Target, a DUF2141 domain-containing protein from Bacteroidota: MQTVLTYLALLLTTWFLGAQNSVAVTITGFDSNNGNVKIGLYNSEDSFLKSPFKAATKPVVGEKVQITFTNIPEGVYAISVFHDEDADHIFDMYLGLLPAEDYGTSNNAFNPFGPPQWKNAVFEVGTGDVVQQEIRIR

Starting binder, a nanobody (VHH) of 118 residues: QVQLVESGGGLVQPGGSLRLSCAASGFSISDSDMTWVRQAPGKGPEWIAVIYSLGSVRRTDSTKGRFTISRDNAKNTLYLQMTSLKPEDTALYYCAKLDFFTNRPEYRGPGTQVTVSS

Folding the sequences together gives this model.
């Protein structure tokens, strides 16, 4: 009995330590290579486009930007990305607003009549997943 | 509760070096865009450098490459290595966490004074 419990405990520990979930994001559709792309990963409707669960900023270089969020718990998520073209935003410490037309979302759930909606952008992350999201900024 | 605490300032002779530290708590600096800003008496704030969440950096041309931003994610600490210090570098130096949407400082520390004088 104790040998079986020890093996079961080791198997559970190994299984849990080896099950790392990830969300890999590929972003295209940039109209310039100026500035940065900002990537938000959201884990609830109430936080969508307001308070990211995880966030990243990456300079736009070339035609694609790729990032991976690692150590993502199982659950339901959405992604929003935007192109912050003002590379000098930090230098002048000036008040700025995000242009509405420079957005992309998970599932390419573009909404031509308003902001993207959570229900159309959601995707699931399961155990052992490396979820791929290809997002075109419009 | 977000907190940023700078240290490492002081009085230094021209040509000297200092390393500033910014200890962060209440959030992970590896998930954030972090910046150093300085403010000299009677002047507005001047941005020095930024390190983005994924590790890329940008810095102001005005310091002519003498200041380097870095971080230690395991210690949740931001650094500014300053070399070849000049009297005009005399200022209050503070770190800030930038707001994801606006790029404005949403949290800052009280700062650490750097005084460059013979």
């Amino acid at each position: 009995m104790q040998t079986v419990l020890t093996y079961l405990a080791l198997l559970l520990t190994t299984w849990f330590l080896g099950a790392q979930n990830s969300v890999a994001v590929t972003i295209t559709g940039f109209d310039s290579n100026n500035g940065n792309v900002k990537i938000g990963l959201y884990n609830s409707e109430d936080s969508f486009l307001k308070s990211p669960f995880k966030a990243a900023t990456k300079p736009v270089v070339g035609e694609k930007v790729q990032i991976t969020f690692t150590n993502i718990p199982e659950g339901v998520y959405a992604i929003s990305v935007f192109h912050d073209e003002d590379a000098d935003h930090i230098f002048d410490m000036y008040l700025g607003l995000l242009p509405a037309e420079d957005y992309g979302t998970s599932n390419n759930a573009f909404n031509p009549f308003g902001p993207p909606q959570w229900k159309n952008a959601v995707f699931e992350v399961g155990t052992g997943d490396v979820v791929q999201q290809e997002i075109r900024i419009r | 509760q977000v907190q940023l605490v700078e240290s490492g300032g002081g009085l230094v002779q021209p040509g000297g070096s200092l390393r500033l530290s910014c200890a962060a708590s209440g959030f992970s600096i590896s998930d954030s865009d972090m910046t150093w800003v300085r403010q000299a008496p009677g002047k507005g704030p001047e941005w020095i450098a930024v390190i983005y969440s994924l590790g890329s950096v940008r810095r102001t041309d005005s310091t002519k490459g003498r200041f380097t931003i870095s971080r230690d994610n395991a210690k949740n600490t931001l650094y500014l290595q300053m070399t070849s210090l000049k009297p005009e570098d005399t200022a209050l130096y503070y770190c800030a966490k930038l707001d994801f949407f606006t790029n404005r400082p949403e949290y800052r520390g009280p700062g650490t004074q750097v005084t460059v004088s013979s």

The site lay across several target strands and their adjoining loops. It combined lysines (Lys38, Lys54, Lys58), polar groups (Asn36, Thr57, Asp84) and nonpolar surfaces (Ile39, Pro52, Ala55, Phe82, Ile90). The nanobody met it with all three CDR loops and framework Trp47. Numbering runs sequentially along each chain and follows no antibody scheme.

All structures and binding effects described here were predicted by computation, and none was measured. Each mutant was made from, and compared with, the best design so far, called the template.

## Mutant 1: R58Y+R59P

R58Y+R59P in CDR2 was predicted to impair binding. Binder Arg58 had only grazed target Ala87, and binder Arg59 had no stable contact, so the old interface explained little. The mutant could not be placed reliably. Proline may have strained the backbone.

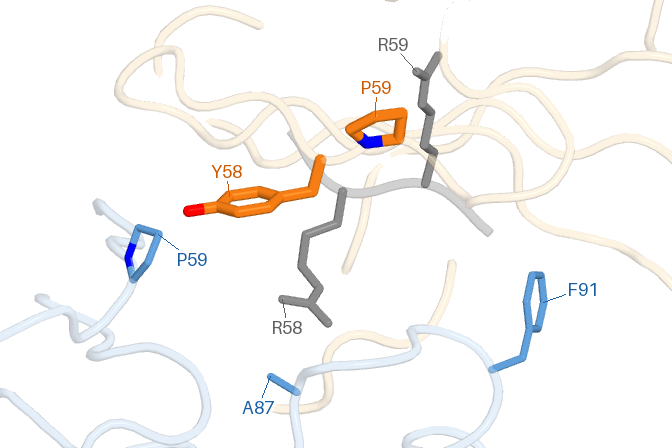
R58Y+R59P near target Pro59, Ala87 and Phe91, with old side chains gray, new ones orange and target residues blue. In every panel, a dashed line is a polar contact in that particular model; the discussion ignores those that don't recur across predictions.

## Mutant 2: S53G

With S53G, the modelled interaction got weaker. Ser53 in CDR2 had hydrogen-bonded to the backbone of target Thr57. No dependable pose emerged, but glycine lacks a hydroxyl and adds flexibility, either of which could have loosened the loop's hold on that strand.

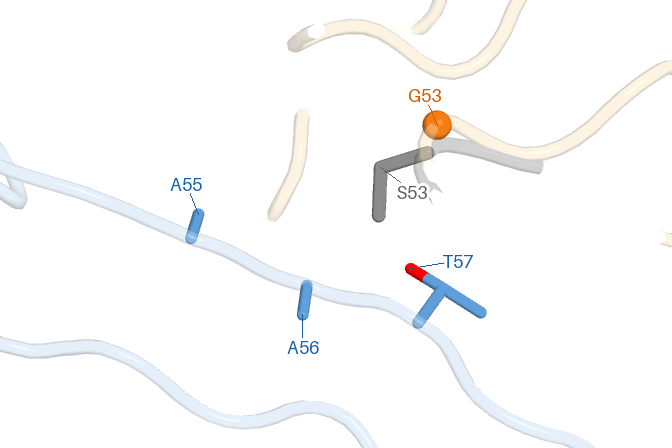
S53G beside target Ala55, Ala56 and Thr57.

## Mutant 3: Y52T+S53Q

Y52T+S53Q was expected to reduce affinity sharply. Binder Tyr52 had hydrogen-bonded to target Asn36 and rested against Thr57, whose backbone bonded to binder Ser53. The new pose was uncertain. Threonine may have been too short to replace the ring, or glutamine too long to fit beside the strand.

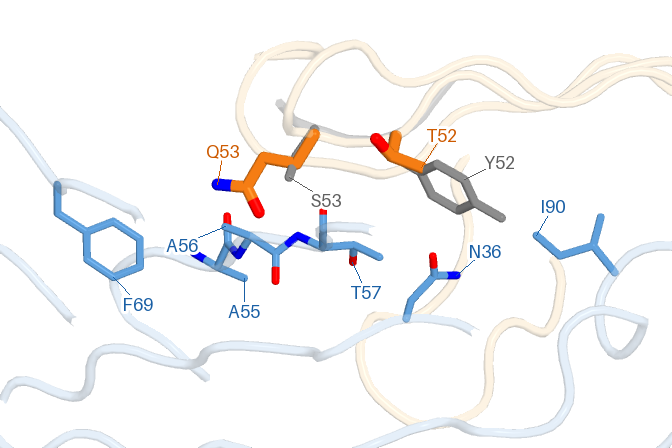
Y52T+S53Q overlaid on the template pose, near target Asn36, Ala56 and Thr57.

## Mutant 4: N103D+P105R

In CDR3, N103D+P105R was predicted to be highly damaging. Binder Asn103 had hydrogen-bonded to both Lys38 and Asp84 of the target, while binder Pro105 had no regular partner. An amide can donate and accept hydrogen bonds, whereas aspartate would probably repel Asp84. Without a reliable pose, this could not be separated from losing proline's rigidity.

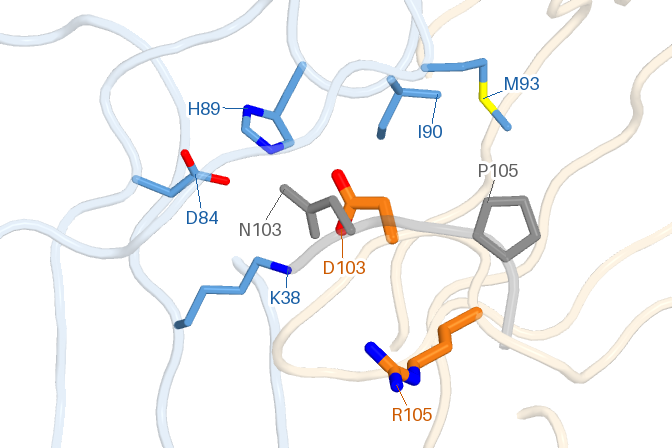
N103D+P105R overlaid on the template pose, near target Lys38, Asp84 and Ile90.

## Mutant 5: L54H+F100L

L54H+F100L made the modelled interaction much weaker. Binder Leu54 had touched target Ala56, Lys58 and Ile67. Phe100 in CDR3 had nestled among target Lys38, Ile39, Gly40, Pro52, Ala55 and Phe82. The mutant's placement was unresolved, but polar histidine and smaller leucine could each have spoiled nonpolar packing.

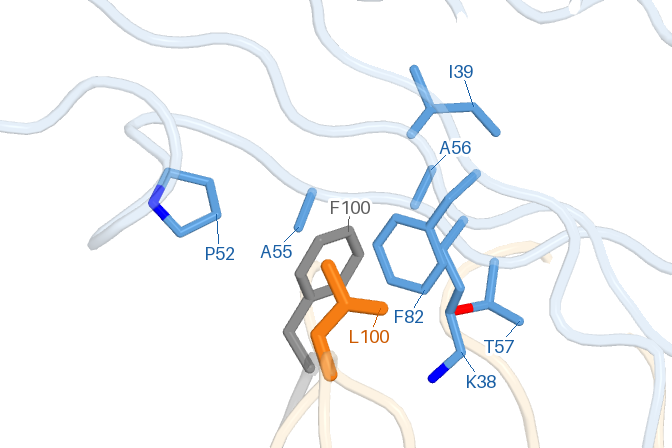
F100L overlaid on the template pose, among target Lys38, Ile39, Pro52 and Phe82.

## Mutant 6: S56D

S56D was predicted to improve binding greatly, and this mutant became the template. Ser56 in CDR2 had simply lain against target Pro59. Aspartate kept that contact and added a salt bridge to target Lys58, the likely source of the gain. Elsewhere, binder Tyr52 also reached Pro59, while binder Asp31 lost its salt bridge to target Lys54.

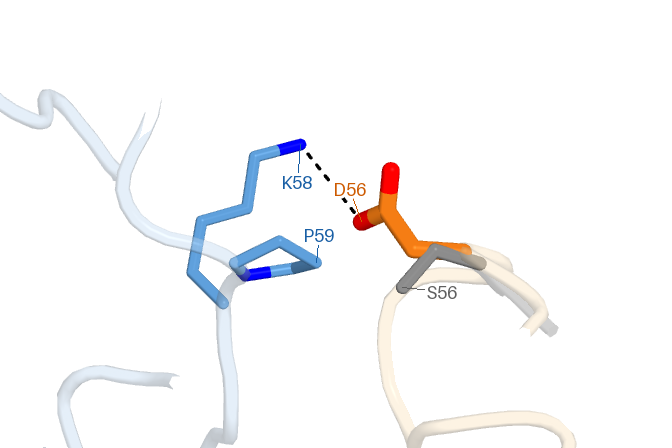
S56D beside target Lys58 and Pro59.

## Mutant 7: L54S+N103Y

A large drop in affinity was expected from L54S+N103Y. Binder Leu54 had covered target Ala56 and Ile67, and binder Asn103 had linked target Lys38 and Asp84. Serine offers little nonpolar surface, and tyrosine was probably too bulky for the amide's role, though no trustworthy pose supported either explanation.

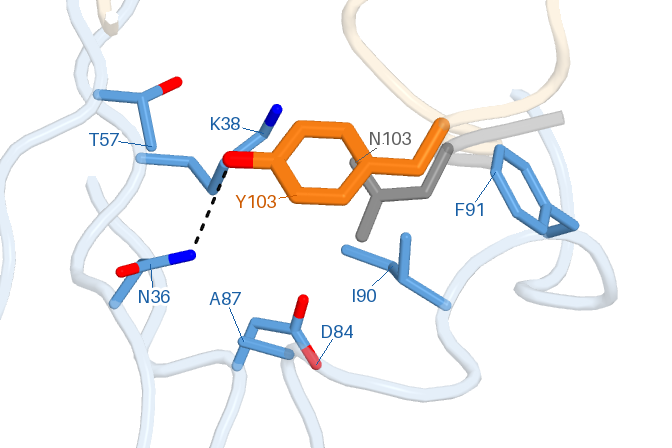
N103Y near target Asn36, Lys38 and Asp84.

## Mutant 8: D33P+V50Q

D33P+V50Q was predicted to impair binding severely. Asp33 in CDR1 had formed a salt bridge with target Lys38 and a hydrogen bond with Thr57, while binder Val50 had leaned on target Ile90. Proline's side chain can supply neither polar interaction. The new arrangement, and glutamine's share of the loss, remained unclear.

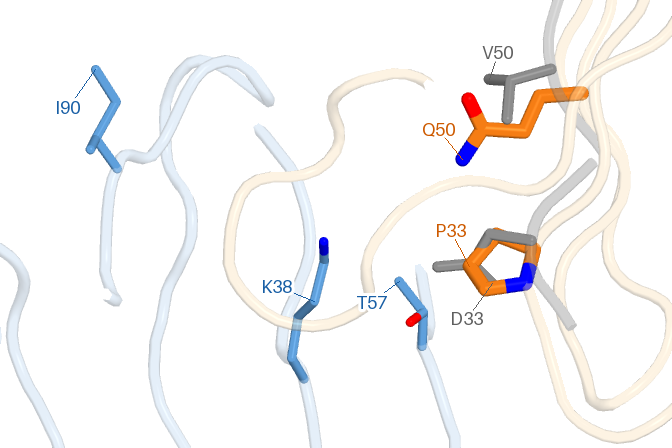
D33P+V50Q near target Lys38, Thr57 and Ile90.

## Mutant 9: S30E

S30E left the modelled interaction about the same and was not kept. Neither residue at this CDR1 position held a lasting contact, so the added charge apparently found no partner. Binder Tyr52 slipped off target Pro59 at no evident cost.

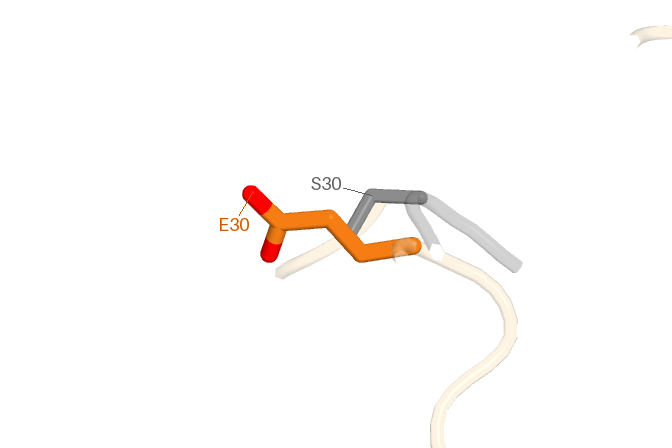
S30E, with no target residue near enough to draw.

## Mutant 10: D33W

D33W alone was expected to reduce affinity greatly. It removed the binder carboxylate that had engaged target Lys38 and Thr57, and no convincing pose was found. Together with the earlier proline mutant, this suggested a need for a small acidic residue, although lost charge and added bulk could both have mattered.

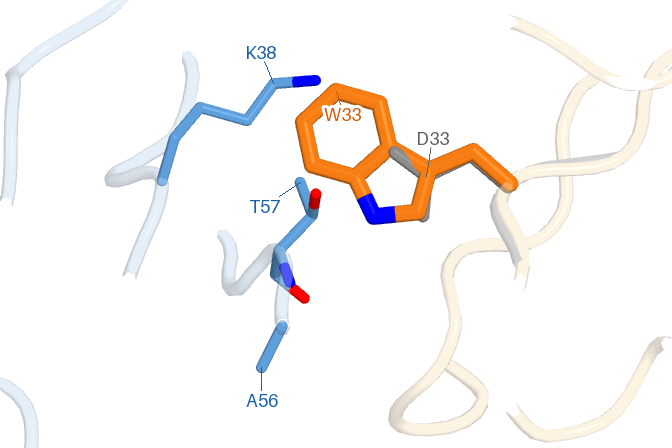
D33W overlaid on the template pose, near target Lys38, Ala56 and Thr57.

## Mutant 11: V50F+F100N

The modelled interaction got far weaker with V50F+F100N. Binder Val50 had met target Ile90, and binder Phe100 had covered the patch around target Ile39, Pro52 and Phe82. Asparagine would poorly replace a ring there, and phenylalanine at position 50 might have crowded the interface. The mutant's geometry stayed uncertain.

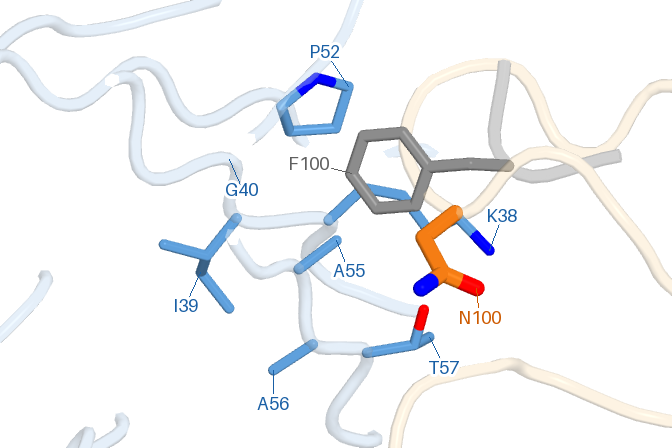
F100N among target Lys38, Ile39, Pro52 and Ala55.

## Mutant 12: D56Q+R104W

D56Q+R104W was predicted to be very damaging. Binder Asp56 had paired with target Lys58, and Arg104 in CDR3 had touched target Leu95 and hydrogen-bonded to the Met93 backbone. No reliable pose resulted. Neutral glutamine cannot form the salt bridge, but replacing the flexible arginine with a bulky ring may also have contributed.

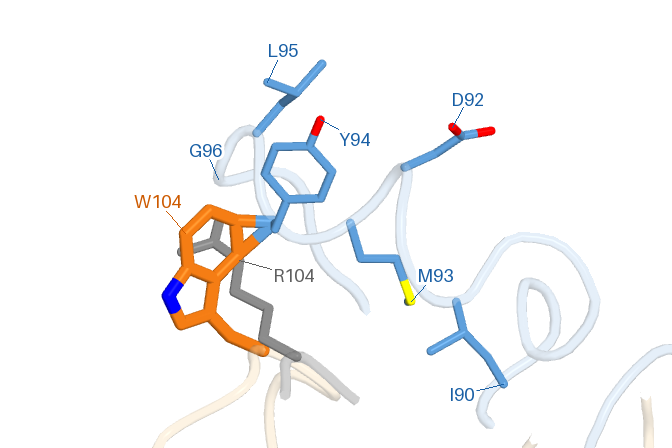
R104W near target Met93, Tyr94 and Leu95.

## Mutant 13: V50E+S53T

V50E+S53T was expected to enhance affinity, and both mutations entered the template. Where binder Val50 had touched target Ile90, Glu50 lay against target His89 and hydrogen-bonded to it. Binder Thr53 kept serine's bond to the target Thr57 backbone and added contact with Ala56, plausibly through its methyl group. Framework Trp47 shifted from target Phe91 to His89. Neither mutation could be credited separately.

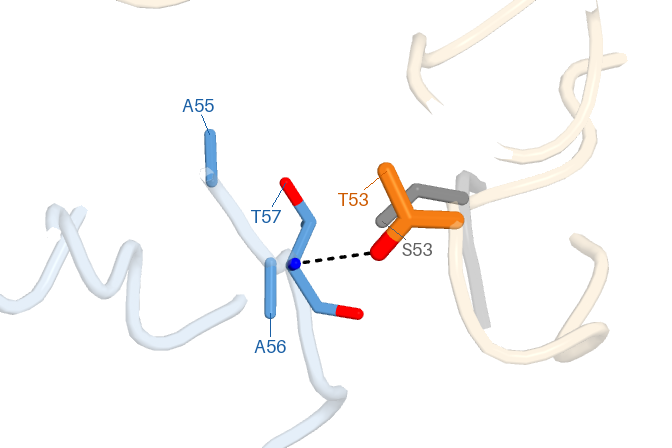
S53T beside target Ala55, Ala56 and Thr57.

## Mutant 14: R58I+F100W

R58I+F100W was predicted to impair binding substantially. In this template, binder Arg58 had hydrogen-bonded to target Asn36 and the Gly35 backbone, whereas isoleucine merely brushed target His89. Binder Trp100 kept phenylalanine's contacts and added hydrogen bonds to target Thr57 and the Ala56 backbone.

Although binder Leu54 gained contact with target Lys58, binder Glu50 and Thr53 lost their packing against target His89 and Ala56, respectively. The extra bonds apparently did not offset losing arginine or accommodating a larger ring.

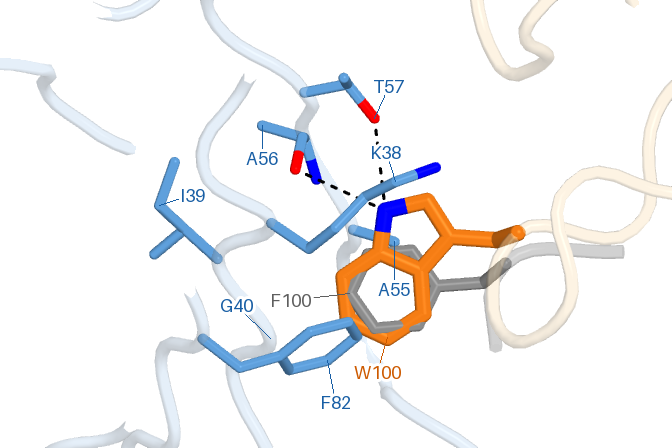
F100W among target Lys38, Ala56, Thr57 and Phe82.

## Mutant 15: S30E

On the newer template, S30E was predicted to be tolerated, with no clear benefit, and was not retained. Binder position 30 again lacked a persistent partner. Binder Trp47 and Pro105 picked up contacts with target Phe91, to little apparent effect.

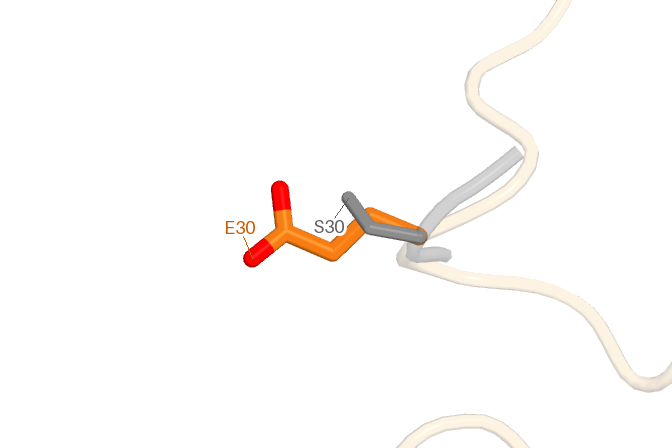
S30E, with no target residue within drawing range.

## Mutant 16: D56T+R58Q

Much lower affinity was expected for D56T+R58Q. Binder Thr56 still touched target Pro59 but lacked the salt bridge to Lys58. Binder Gln58 only skimmed target His89, without arginine's bonds to Gly35 and Asn36. Binder Asp33 and Thr53 also lost packing, though Pro105 gained contact with target Phe91. Removing both CDR2 anchors probably explained the decline.

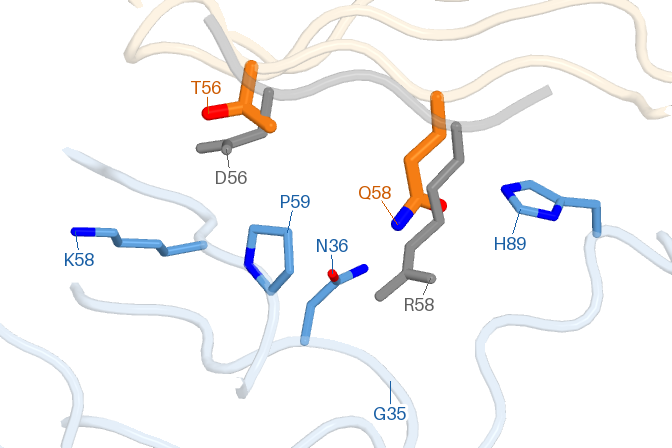
D56T+R58Q near target Gly35, Asn36, Lys58, Pro59 and His89.

## Mutant 17: I29F+D31S

With I29F+D31S in CDR1, the modelled interaction got stronger, and both mutations were kept. Binder Asp31 had no stable contact in the template, whereas Ser31 settled against target Lys54 and Ala55 and hydrogen-bonded to the Ala55 backbone. Neither residue at binder position 29 steadily touched the target, but phenylalanine might have helped shape the loop. The gain came despite lost packing of binder Trp47, Leu54 and Asp56 against target His89, Ala56 and Lys58, respectively.

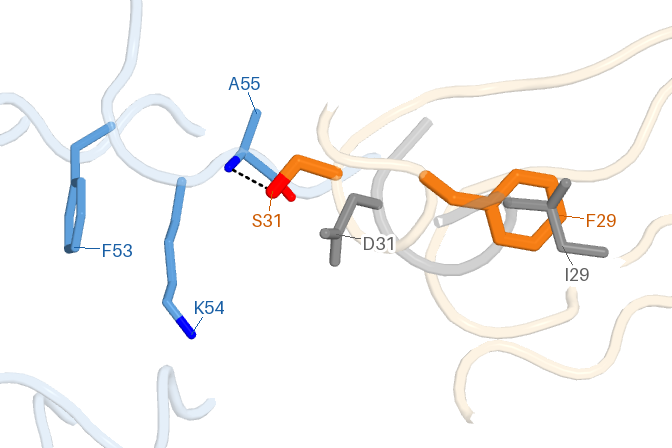
I29F+D31S near target Phe53, Lys54 and Ala55.

## The best design and its lessons

Mutant 17 was the best overall, carrying I29F+D31S+V50E+S53T+S56D. Its interface was modelled with confidence, and it was predicted to bind far better than the starting nanobody.

Final sequence: QVQLVESGGGLVQPGGSLRLSCAASGFSFSSSDMTWVRQAPGKGPEWIAEIYTLGDVRRTDSTKGRFTISRDNAKNTLYLQMTSLKPEDTALYYCAKLDFFTNRPEYRGPGTQVTVSS

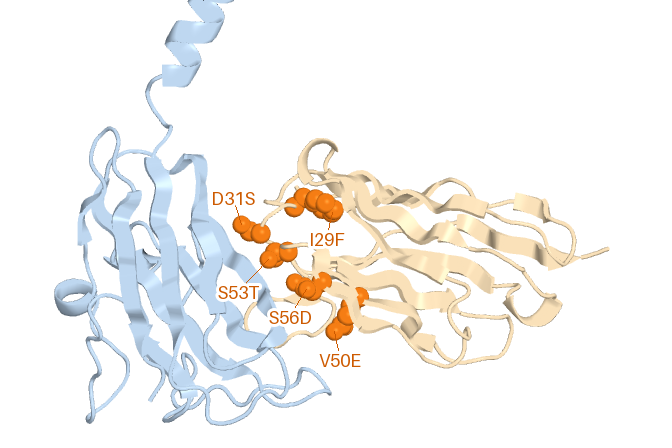
The final complex, with the target pale blue, the binder pale orange and side chains that differ from the start as orange spheres.

The predictions favored a binder that surrounded target Lys38 with an acidic Asp33, an Asn103 amide that also reached target Asp84, and a Phe100 ring that covered the neighboring nonpolar patch. Of these, only Asp33 was mutated alone. The clearest gain came from aspartate at binder position 56, opposite target Lys58.

Along the target backbone from Ala55 to Thr57, the models preferred small hydroxyl side chains, binder Ser31 and Thr53, with aromatic Tyr52 and nonpolar Leu54 packing nearby. Binder Arg58 seemed worth keeping, although it was never changed alone and its partner varied, ending as the target Ala87 backbone. Support for binder Phe29 and Glu50 was less direct, since each arrived with another mutation and neither held a steady contact in the final complex.

The predictions disfavored glycine at binder position 53, tryptophan at 33, and combinations that removed the charge at 33 or 56 or replaced Tyr52, Leu54, Phe100 or Asn103. An acidic residue without a partner, as at position 30, brought no predicted benefit.